The target is LivF, the ATP-binding protein of a high-affinity branched-chain amino acid transporter from Pseudomonadota. The site lies mostly on helices, with a strand and nearby loops along one edge.

Target sequence: MEQNELNNKILSIDNIYGGYGGVNILNGISLHVKNSEIVVIIGPNGSGKSTTMKSICGLVDINSGSIIFKGKEISNMRTDKITSFKIGYVPQENNIFSSLSVEENLEMGAYSEKKGKYNLKNSIERIYKIFPPLKDKQKQAAINLSGGQRQMVAIGRALMLDPDLLLLDEPTAGLSPKFTQLIFDKIVEINNLGVSILMVEQNAKEALSFADRAYVLVMGKNRFEDTGENLLNSEEIGKMFLGG

Starting binder, a 126-residue nanobody: EVQLVESGGGLVQPGGSLRLSCAASGFTSILRYTIHWVRRAPGKGEELVARIRPRRNKTYYADSVKGRFTISADISKNTAYLQMNSLRVEDTAVYYCARSYYYVPDSDSLSGLEHWGQGTLVTVSS

In silico complex, binder last:
């Protein structure tokens, strides 16, 4: 019974402390993602949202606590070793190669996988099924795309190795309302295909509306945790983050 | 432009059945949203009938229709359906569909509903 519960979690972060250059940003963060869940992190700037996500990728020095992915300890593992795990990461900024075409950007997502078993063409076609507009623009340089289309390329690139867990750092930042809705639609669609998702968002109201579980971080610590639905309907959270 | 278009209304005798359709366009999928069926009987206000959030297949039915009506969704057709069985004269109304991006289970609330369709008339009469 406990083993079934442990096997249901794809990611478990247990009381991590860490940061940069001897300065802790994370001051006891705990969260988990179950298979096929969308989990959302919200909170003010400087709360540790992005740092939590980067710690999973080995980009943050973790002083204590543990990060477990699919039953394996990955805390402080080298980033190049973590890239062999089925984890996709879409950072908020600098997430595409602007001078490369759509197709070339997608190819870069599979660059570490050069064995004869990997079929690059089939993987790219899978991405075009998820994001059909990208196929029509496959030869265009990414700099010539709209912000929303560039974000589709960034997510598509992260999906090239067919990850089990997709990490999204403010994927709608800077997008128009129309493209924000479109990107959220695609995130839910990707999750419906079986991909587990951990997402940081500033658009708390909309992200909570489809989150299975959410965490509110303040000053590097957990403040609230509940289903997205319960947090969305919370009077306390509404006053703090949702504008009433 | 987001649009919801209802169809399938008509005249039916008491005890009969109808299936209403709510076809969505102008957004990529109903999967992320909640689709609501609301009705307005002559001289009455709006009454929630049923709602579905296709993600996780969450449904809710007003007490007046439980056991007689079934709401469902077909994501591939971007359409929600209301199967109405054992129809009664008091089910006579214009039936509208609308959407919201959040779900409030076990509530007849109509708060947050948007993009209401034009409606389809259901008449239950001898």
């Amino acid at each position: 019974m406990e083993q079934n519960e442990l096997n249901n979690k794809i990611l478990s972060i247990d009381n991590i402390y860490g940061g940069y250059g001897g300065v802790n940003i994370l001051n006891g963060i705990s969260l988990h993602v179950k298979n096929s869940e969308i989990v959302v992190i919200i909170g003010p700037n400087g709360s540790g949202k992005s740092t939590t996500m980067k710690s999973i990728c080995g980009l943050v020095d973790i002083n204590s606590g543990s990060i477990i992915f699919k039953g394996k300890e990955i805390s402080n593992m080298r980033t190049d070793k973590i890239t062999s795990f089925k984890i996709g990461y879409v950072p908020q900024e600098n997430n595409i190669f602007s001078s490369l075409s759509v197709e070339e950007n997608l190819e870069m997502g599979a660059y570490s996988e050069k064995k004869g078993k990997y079929n690059l063409k089939n993987s790219i076609e899978r991405i075009y099924k998820i994001f059909p507009p990208l196929k029509d623009k496959q030869k265009q340089a990414a700099i010539n795309l709209s912000g929303g289309q560039r974000q589709m390329v960034a997510i598509g690139r992260a999906l090239m190795l067919d990850p089990d867990l997709l990490l999204l750092d403010e994927p709608t930042a800077g997008l128009s309302p129309k493209f924000t809705q479109l990107i959220f639609d695609k995130i839910v669609e990707i999750n419906n295909l079986g991909v587990s998702i951990l997402m940081v968002e500033q658009n708390a109201k909309e992200a909570l509306s489809f989150a299975d579980r959410a965490y509110v971080l303040v000053m590097g610590k957990n403040r609230f945790e509940d289903t997205g639905e319960n947090l969305l309907n919370s009077e306390e959270i509404g006053k703090m983050f949702l504008g009433g | 432009e987001v649009q919801l278009v209802e169809s399938g209304g008509g005249l039916v005798q008491p005890g009969g059945s109808l299936r209403l359709s709510c076809a969505a366009s102008g957004f990529t999928s109903i999967l992320r949203y909640t689709i609501h069926w609301v009705r307005r009987a002559p001289g009455k206000g709006e009454e929630l009938v049923a709602r579905i959030r296709p993600r996780r297949n969450k449904t809710y039915y007003a007490d007046s229709v439980k056991g007689r009506f079934t709401i469902s969704a077909d994501i591939s057709k971007n359409t929600a359906y209301l199967q109405m069985n054992s129809l009664r004269v008091e089910d006579t109304a214009v039936y509208y569909c609308a959407r919201s991006y959040y779900y409030v289970p076990d509530s007849d609330s109509l708060s947050g509903l948007e993009h209401w369709g034009q409606g389809t008339l259901v008449t239950v009469s001898s």

Residues are numbered sequentially along each chain, not by an antibody scheme. All structures here were computationally predicted, and all outcomes were calculated from their interfaces rather than measured.

At the start, the binder's CDR1 loop lay along the target helix spanning Q181 to N192. CDR2 reached target S36, I38, N191, F210 and D212, while CDR3 met target K205, S209 and E229.

Trial 1 made the binder replacements R32Q and Y101I. R32 had formed a salt bridge with target D185, hydrogen-bonded to Q181 and lain against F184, V188 and F210; Y101 had rested on target K205 and S209. Our model estimated that the pair greatly diminished binding. No reliable complex emerged. Losing the charge opposite D185 was a plausible cause, though either replacement could have been responsible.

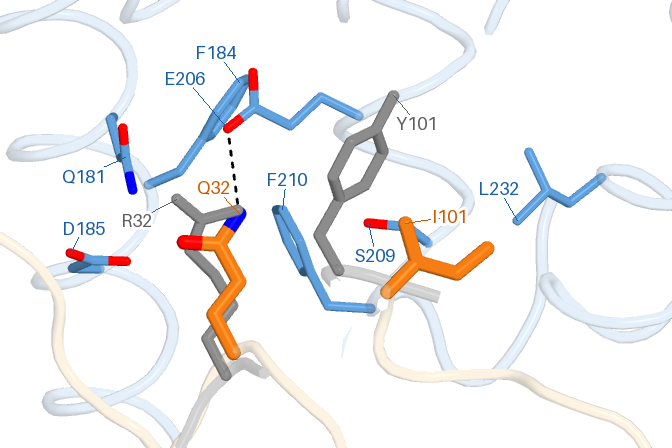
Binder R32Q and Y101I near target Q181, D185 and S209, with old side chains gray, new ones orange and target residues blue. In every panel, a dashed line is a polar contact in that particular model; only those that persist from model to model count as bonds in the text.

Trial 2 returned to the starting design with L31M and Y103R. Binder L31 had sat against target V188 and N192, and Y103 against target E229. Predicted binding was far down against the running best. The binder could not be placed with confidence, so any attraction between the new arginine and E229 was apparently insufficient.

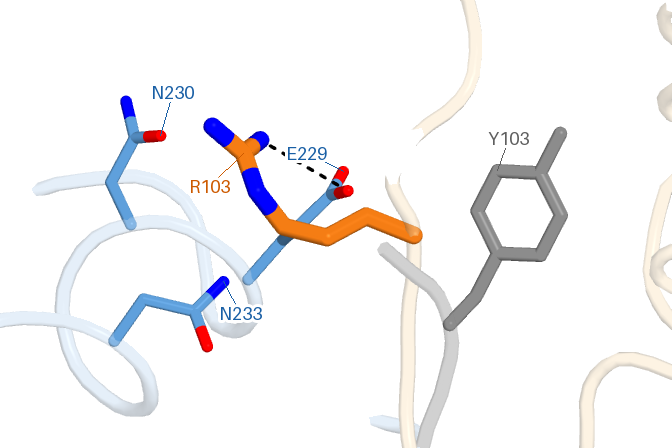
Binder Y103R near target E229, N230 and N233.

Trial 3 tested R55H alone, in CDR2. The arginine had touched target I38, hydrogen-bonded to N191 and the F210 backbone, and paired with D212. The binder bearing R55H was predicted to engage the target more tightly, and became the running best. H55 gave up the salt bridge but settled against target V188 and kept a hydrogen bond to N191, which binder R56 now also reached. A compact ring probably suited this partly hydrophobic spot better than a long, charged chain.

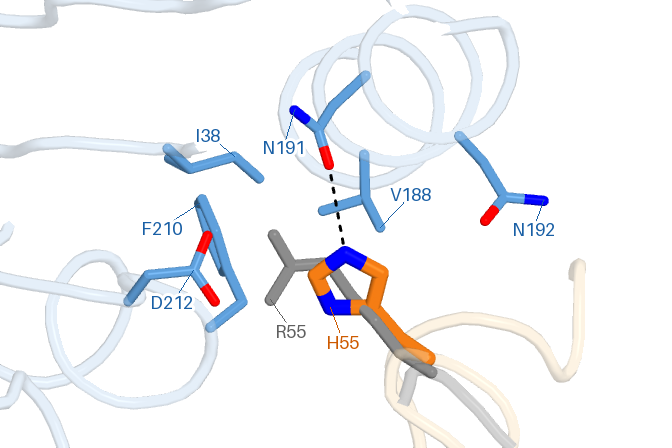
Binder R55H among target I38, V188, N191 and D212.

Trial 4 combined S29K and R32H in CDR1. Binder S29 had only grazed target D185, whereas R32 had salt bridges to both D185 and E206. With these replacements, the complex was expected to form much less readily. There was no dependable arrangement to inspect, but histidine, shorter and mostly neutral, seemed unlikely to maintain both bridges.

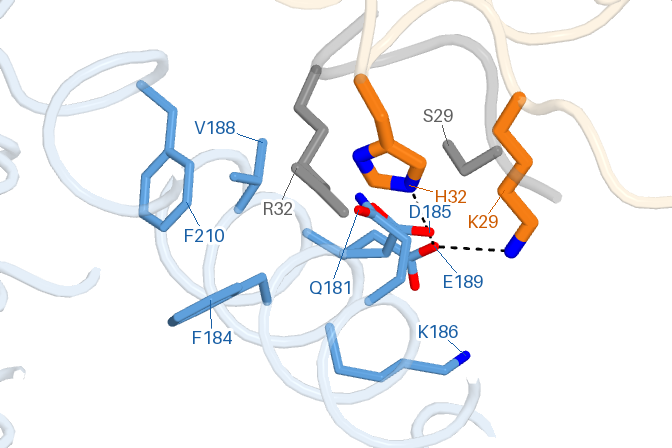
Binder S29K and R32H near target Q181, D185 and E189.

Trial 5 changed CDR3 with Y103W, V104S and P105S. Binder Y103 had brushed target E229, V104 had lacked a consistent partner, and P105 had leaned on E229. Our model estimated that the trio boosted binding, and all three were carried forward. S105 hydrogen-bonded to E229 through both backbone and side chain, while W103 and S104 only skimmed it and binder K58 lost its salt bridge there. Serine offers a backbone NH and a hydroxyl that proline lacks, which may explain the gain, although P105S was not tested alone.

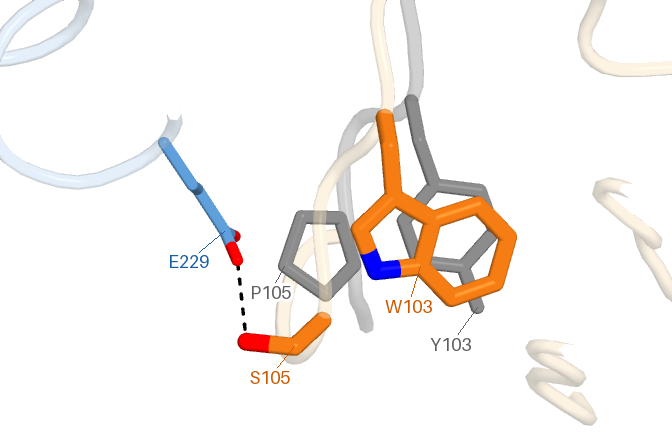
Binder P105S and Y103W beside target E229.

Trial 6 introduced T28H and S29T in CDR1. Binder T28 had hydrogen-bonded to target D185, and S29 had made glancing contact with target E189. Computed binding went up, making this the running best. H28 lay against target L182, D185 and K186 and hydrogen-bonded to K186 and E189, while T29 rested on D185. Together they covered more of the helix, which presumably outweighed the contacts lost between binder Y33 and target D185, and between binder Y102 and target S209.

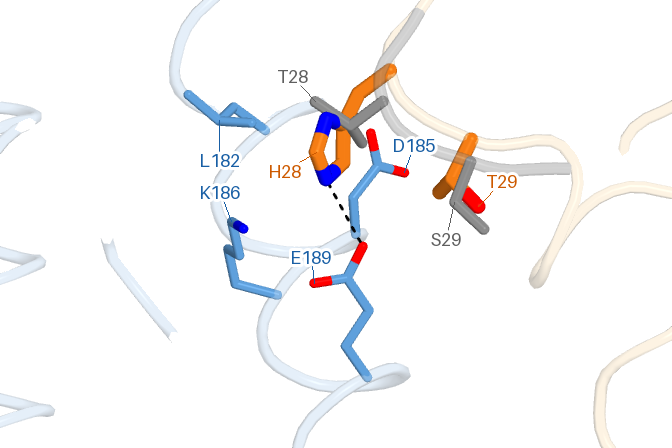
Binder T28H and S29T along target L182, D185, K186 and E189.

Trial 7 made R32Y, Y33D and S105F. Binder R32 had held the target helix around D185, Y33 had hydrogen-bonded to target Q181, and S105 to target E229. This binder was modelled as engaging the target far less tightly than the running best, and it found no convincing position. Removing a positive charge and adding a negative one near D185 may have hurt, as may losing the serine hydroxyl.

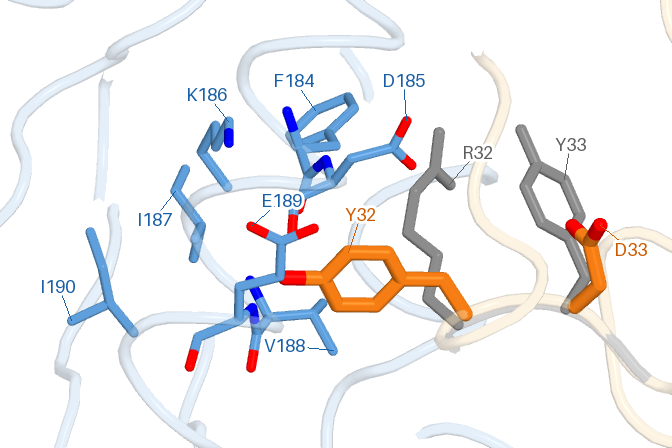
Binder R32Y and Y33D, overlaid on the earlier design's pose, near target F184, D185 and V188.

Trial 8 brought together L31Y, H55I and S105Y. Binder L31 had contacted target V188, E189 and N192; H55 had touched V188 and N192 and bonded to N191; S105 had bonded to E229. The complex was predicted to form far less readily. Its geometry was uncertain, so crowding by the two tyrosines remained only a possible explanation.

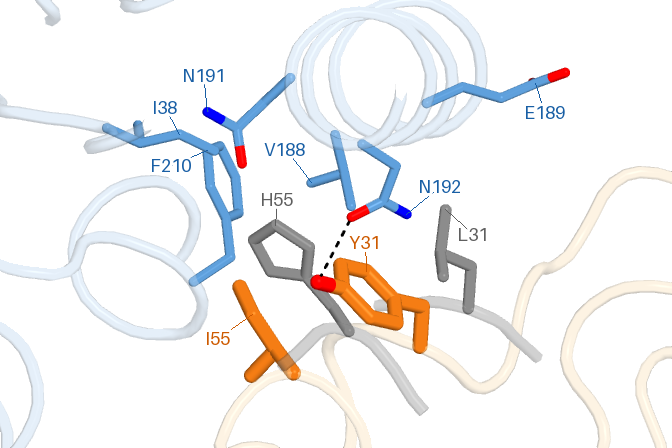
Binder H55I and L31Y near target V188, N191 and N192.

Trial 9 tried L31F, R32Q and R53K. Binder L31 and R32 had both rested on target V188, and R53, in CDR2, had hydrogen-bonded to the backbone of target S209. Our model estimated that the set sharply diminished binding, and it gave no trustworthy complex. R32Q had now fared badly with different companions, suggesting, without proving, that the arginine mattered.

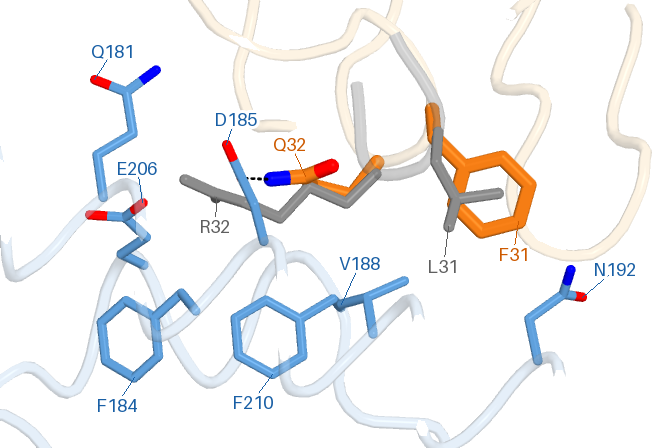
Binder R32Q and L31F near target D185, V188 and N192.

Trial 10 made T29N, R32N and H55E. Binder T29 and R32 had both contacted target D185, while H55 had sat by target V188, N191 and N192. Predicted binding fell far below that of the running best, with no clear placement of the binder. The shift toward negative charge was probably a poor match for a surface carrying D185, E189 and D212.

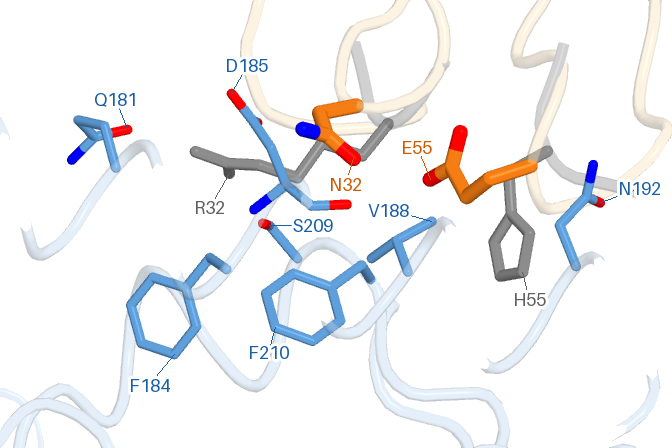
Binder R32N and H55E, superimposed on the earlier design's pose, near target D185, V188 and F210.

Trial 11 tested Y33R alone, at a CDR1 tyrosine that had hydrogen-bonded to target Q181. The binder bearing it was expected to engage the target much less tightly than the running best. No well-defined complex resulted, which the loss of that hydrogen bond hardly explained. The ring may have helped shape the binder's loops; added positive charge was evidently no substitute.

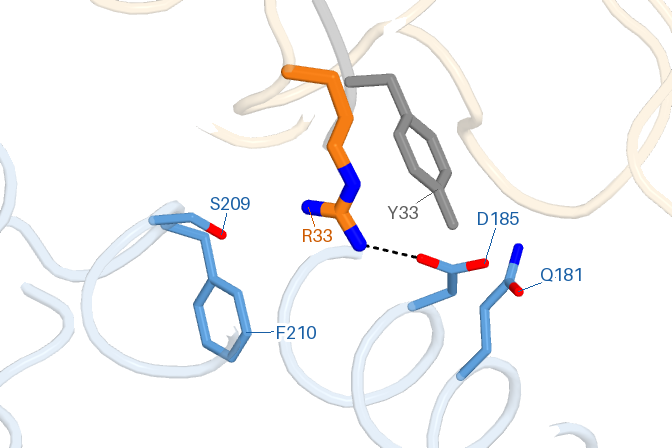
Binder Y33R near target Q181, D185, S209 and F210.

Trial 12 paired H28K with R32I. Binder H28 had hydrogen-bonded to target K186 and E189, and R32 had engaged target Q181, F184, D185 and V188. With this pair, the complex was computed to form much less readily, and its structure was unresolved. Isoleucine could not supply arginine's polar bonds, and a lysine might have been repelled by K186.

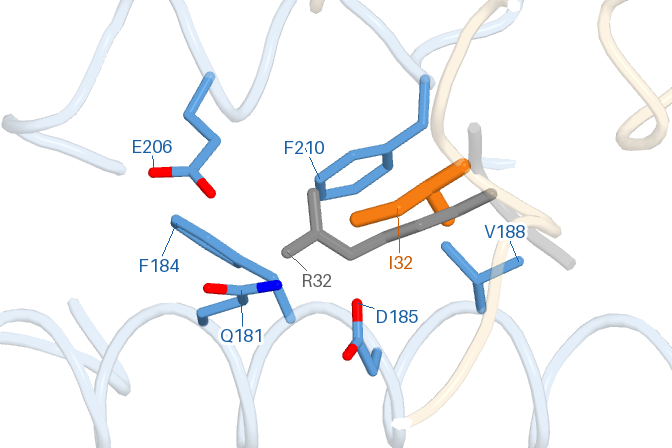
Binder R32I near target Q181, F184, D185 and E206.

Trial 13 made H55F and Y101L. Binder H55 had touched target V188 and N192 and hydrogen-bonded to N191, while Y101 had rested on target S209. Our model estimated that the pair boosted binding, and both were kept. F55 lost the hydrogen bond but nestled among target I38, V188, N191 and F210. L101 contacted target E206 and S209, and binder Y102 regained S209. Fuller burial of the hydrophobic patch was a likely contributor, though the two replacements could not be separated.

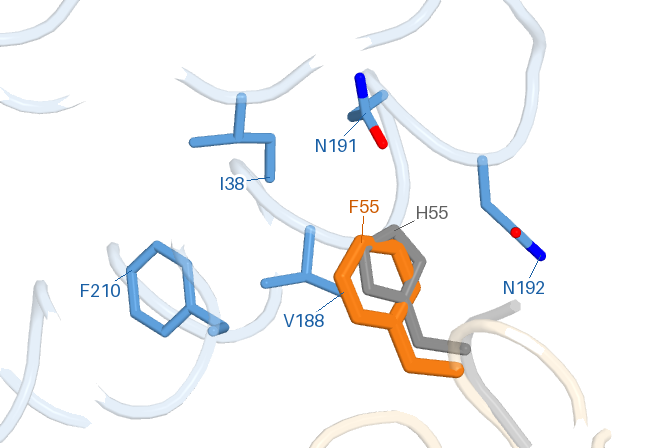
Binder H55F among target I38, V188, N191 and F210.

Trial 14 combined L31K, F55Y and R56T. Binder L31 and F55 had shared target V188, while R56 had bonded to target N191 and the S36 backbone and formed a salt bridge with D212. Modelled binding was far down against the running best, without a credible bound arrangement. Polar groups may have been costly to bury near V188, and threonine could not replace the salt bridge.

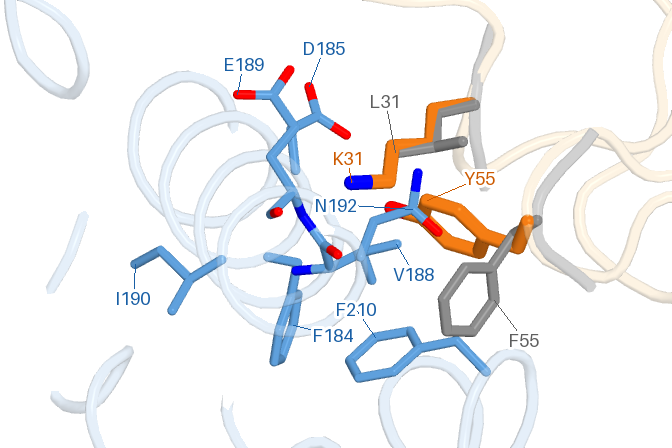
Binder F55Y and L31K, placed on the earlier design's pose, near target V188, E189, N192 and F210.

Trial 15 introduced L31A, L101Q and Y102G. Binder L31 had covered target V188, E189 and N192; L101 had met E206 and S209; Y102 had lain on S209 and L232. This binder was predicted to engage the target far less tightly than the running best. A31 made no lasting contact, G102 scarcely reached the target, and binder H28 lost its hydrogen bonds to K186 and E189. New contacts, including backbone hydrogen bonds from Q101 to target S209 and from W103 to target N233, apparently could not repay these losses.

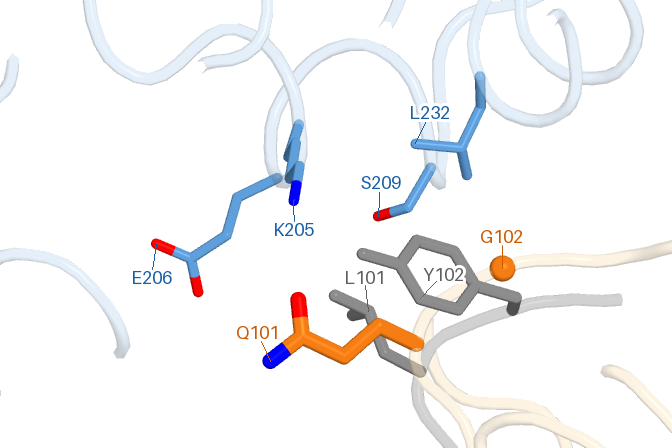
Binder L101Q and Y102G near target K205, E206, S209 and L232.

The best design overall came from trial 13 and carried T28H, S29T, R55F, Y101L, Y103W, V104S and P105S. Its interface was confidently modelled, and its predicted binding was far better than at the start.

Final sequence: EVQLVESGGGLVQPGGSLRLSCAASGFHTILRYTIHWVRRAPGKGEELVARIRPFRNKTYYADSVKGRFTISADISKNTAYLQMNSLRVEDTAVYYCARSLYWSSDSDSLSGLEHWGQGTLVTVSS

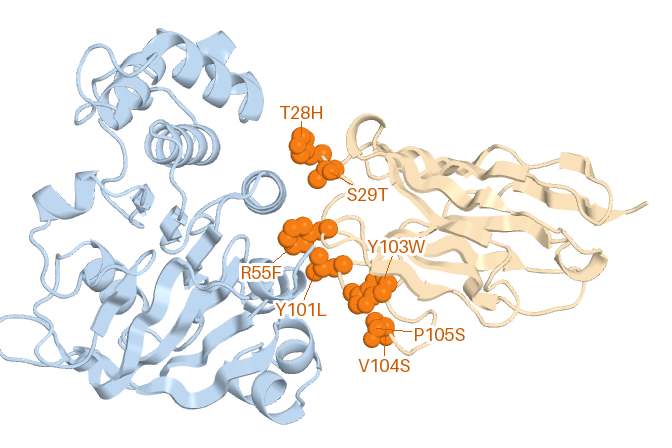
The final complex, with the target pale blue, the binder pale orange and side chains that differ from the start as orange spheres.

Against this target, the predictions favor a binder whose CDR1 covers the Q181 to N192 helix: histidine and threonine at 28 and 29, leucine at 31 over target V188, arginine at 32 opposite target D185 and E206, and tyrosine at 33 beside target Q181. In CDR2, they favor a nonpolar ring at 55 against target I38, V188 and F210, with the arginines at 53 and 56 retained for target S209 and D212. In CDR3, they favor leucine at 101 and tyrosine at 102 to cover target S209, and possibly a small hydrogen-bond donor at 105 near target E229.

The predictions argue against putting a charge at binder position 33, adding acidic residues opposite this acidic surface, or shrinking the side chains that cover it. Every variant that replaced binder L31 or R32 fared far worse, so both are best kept, although neither was ever changed alone.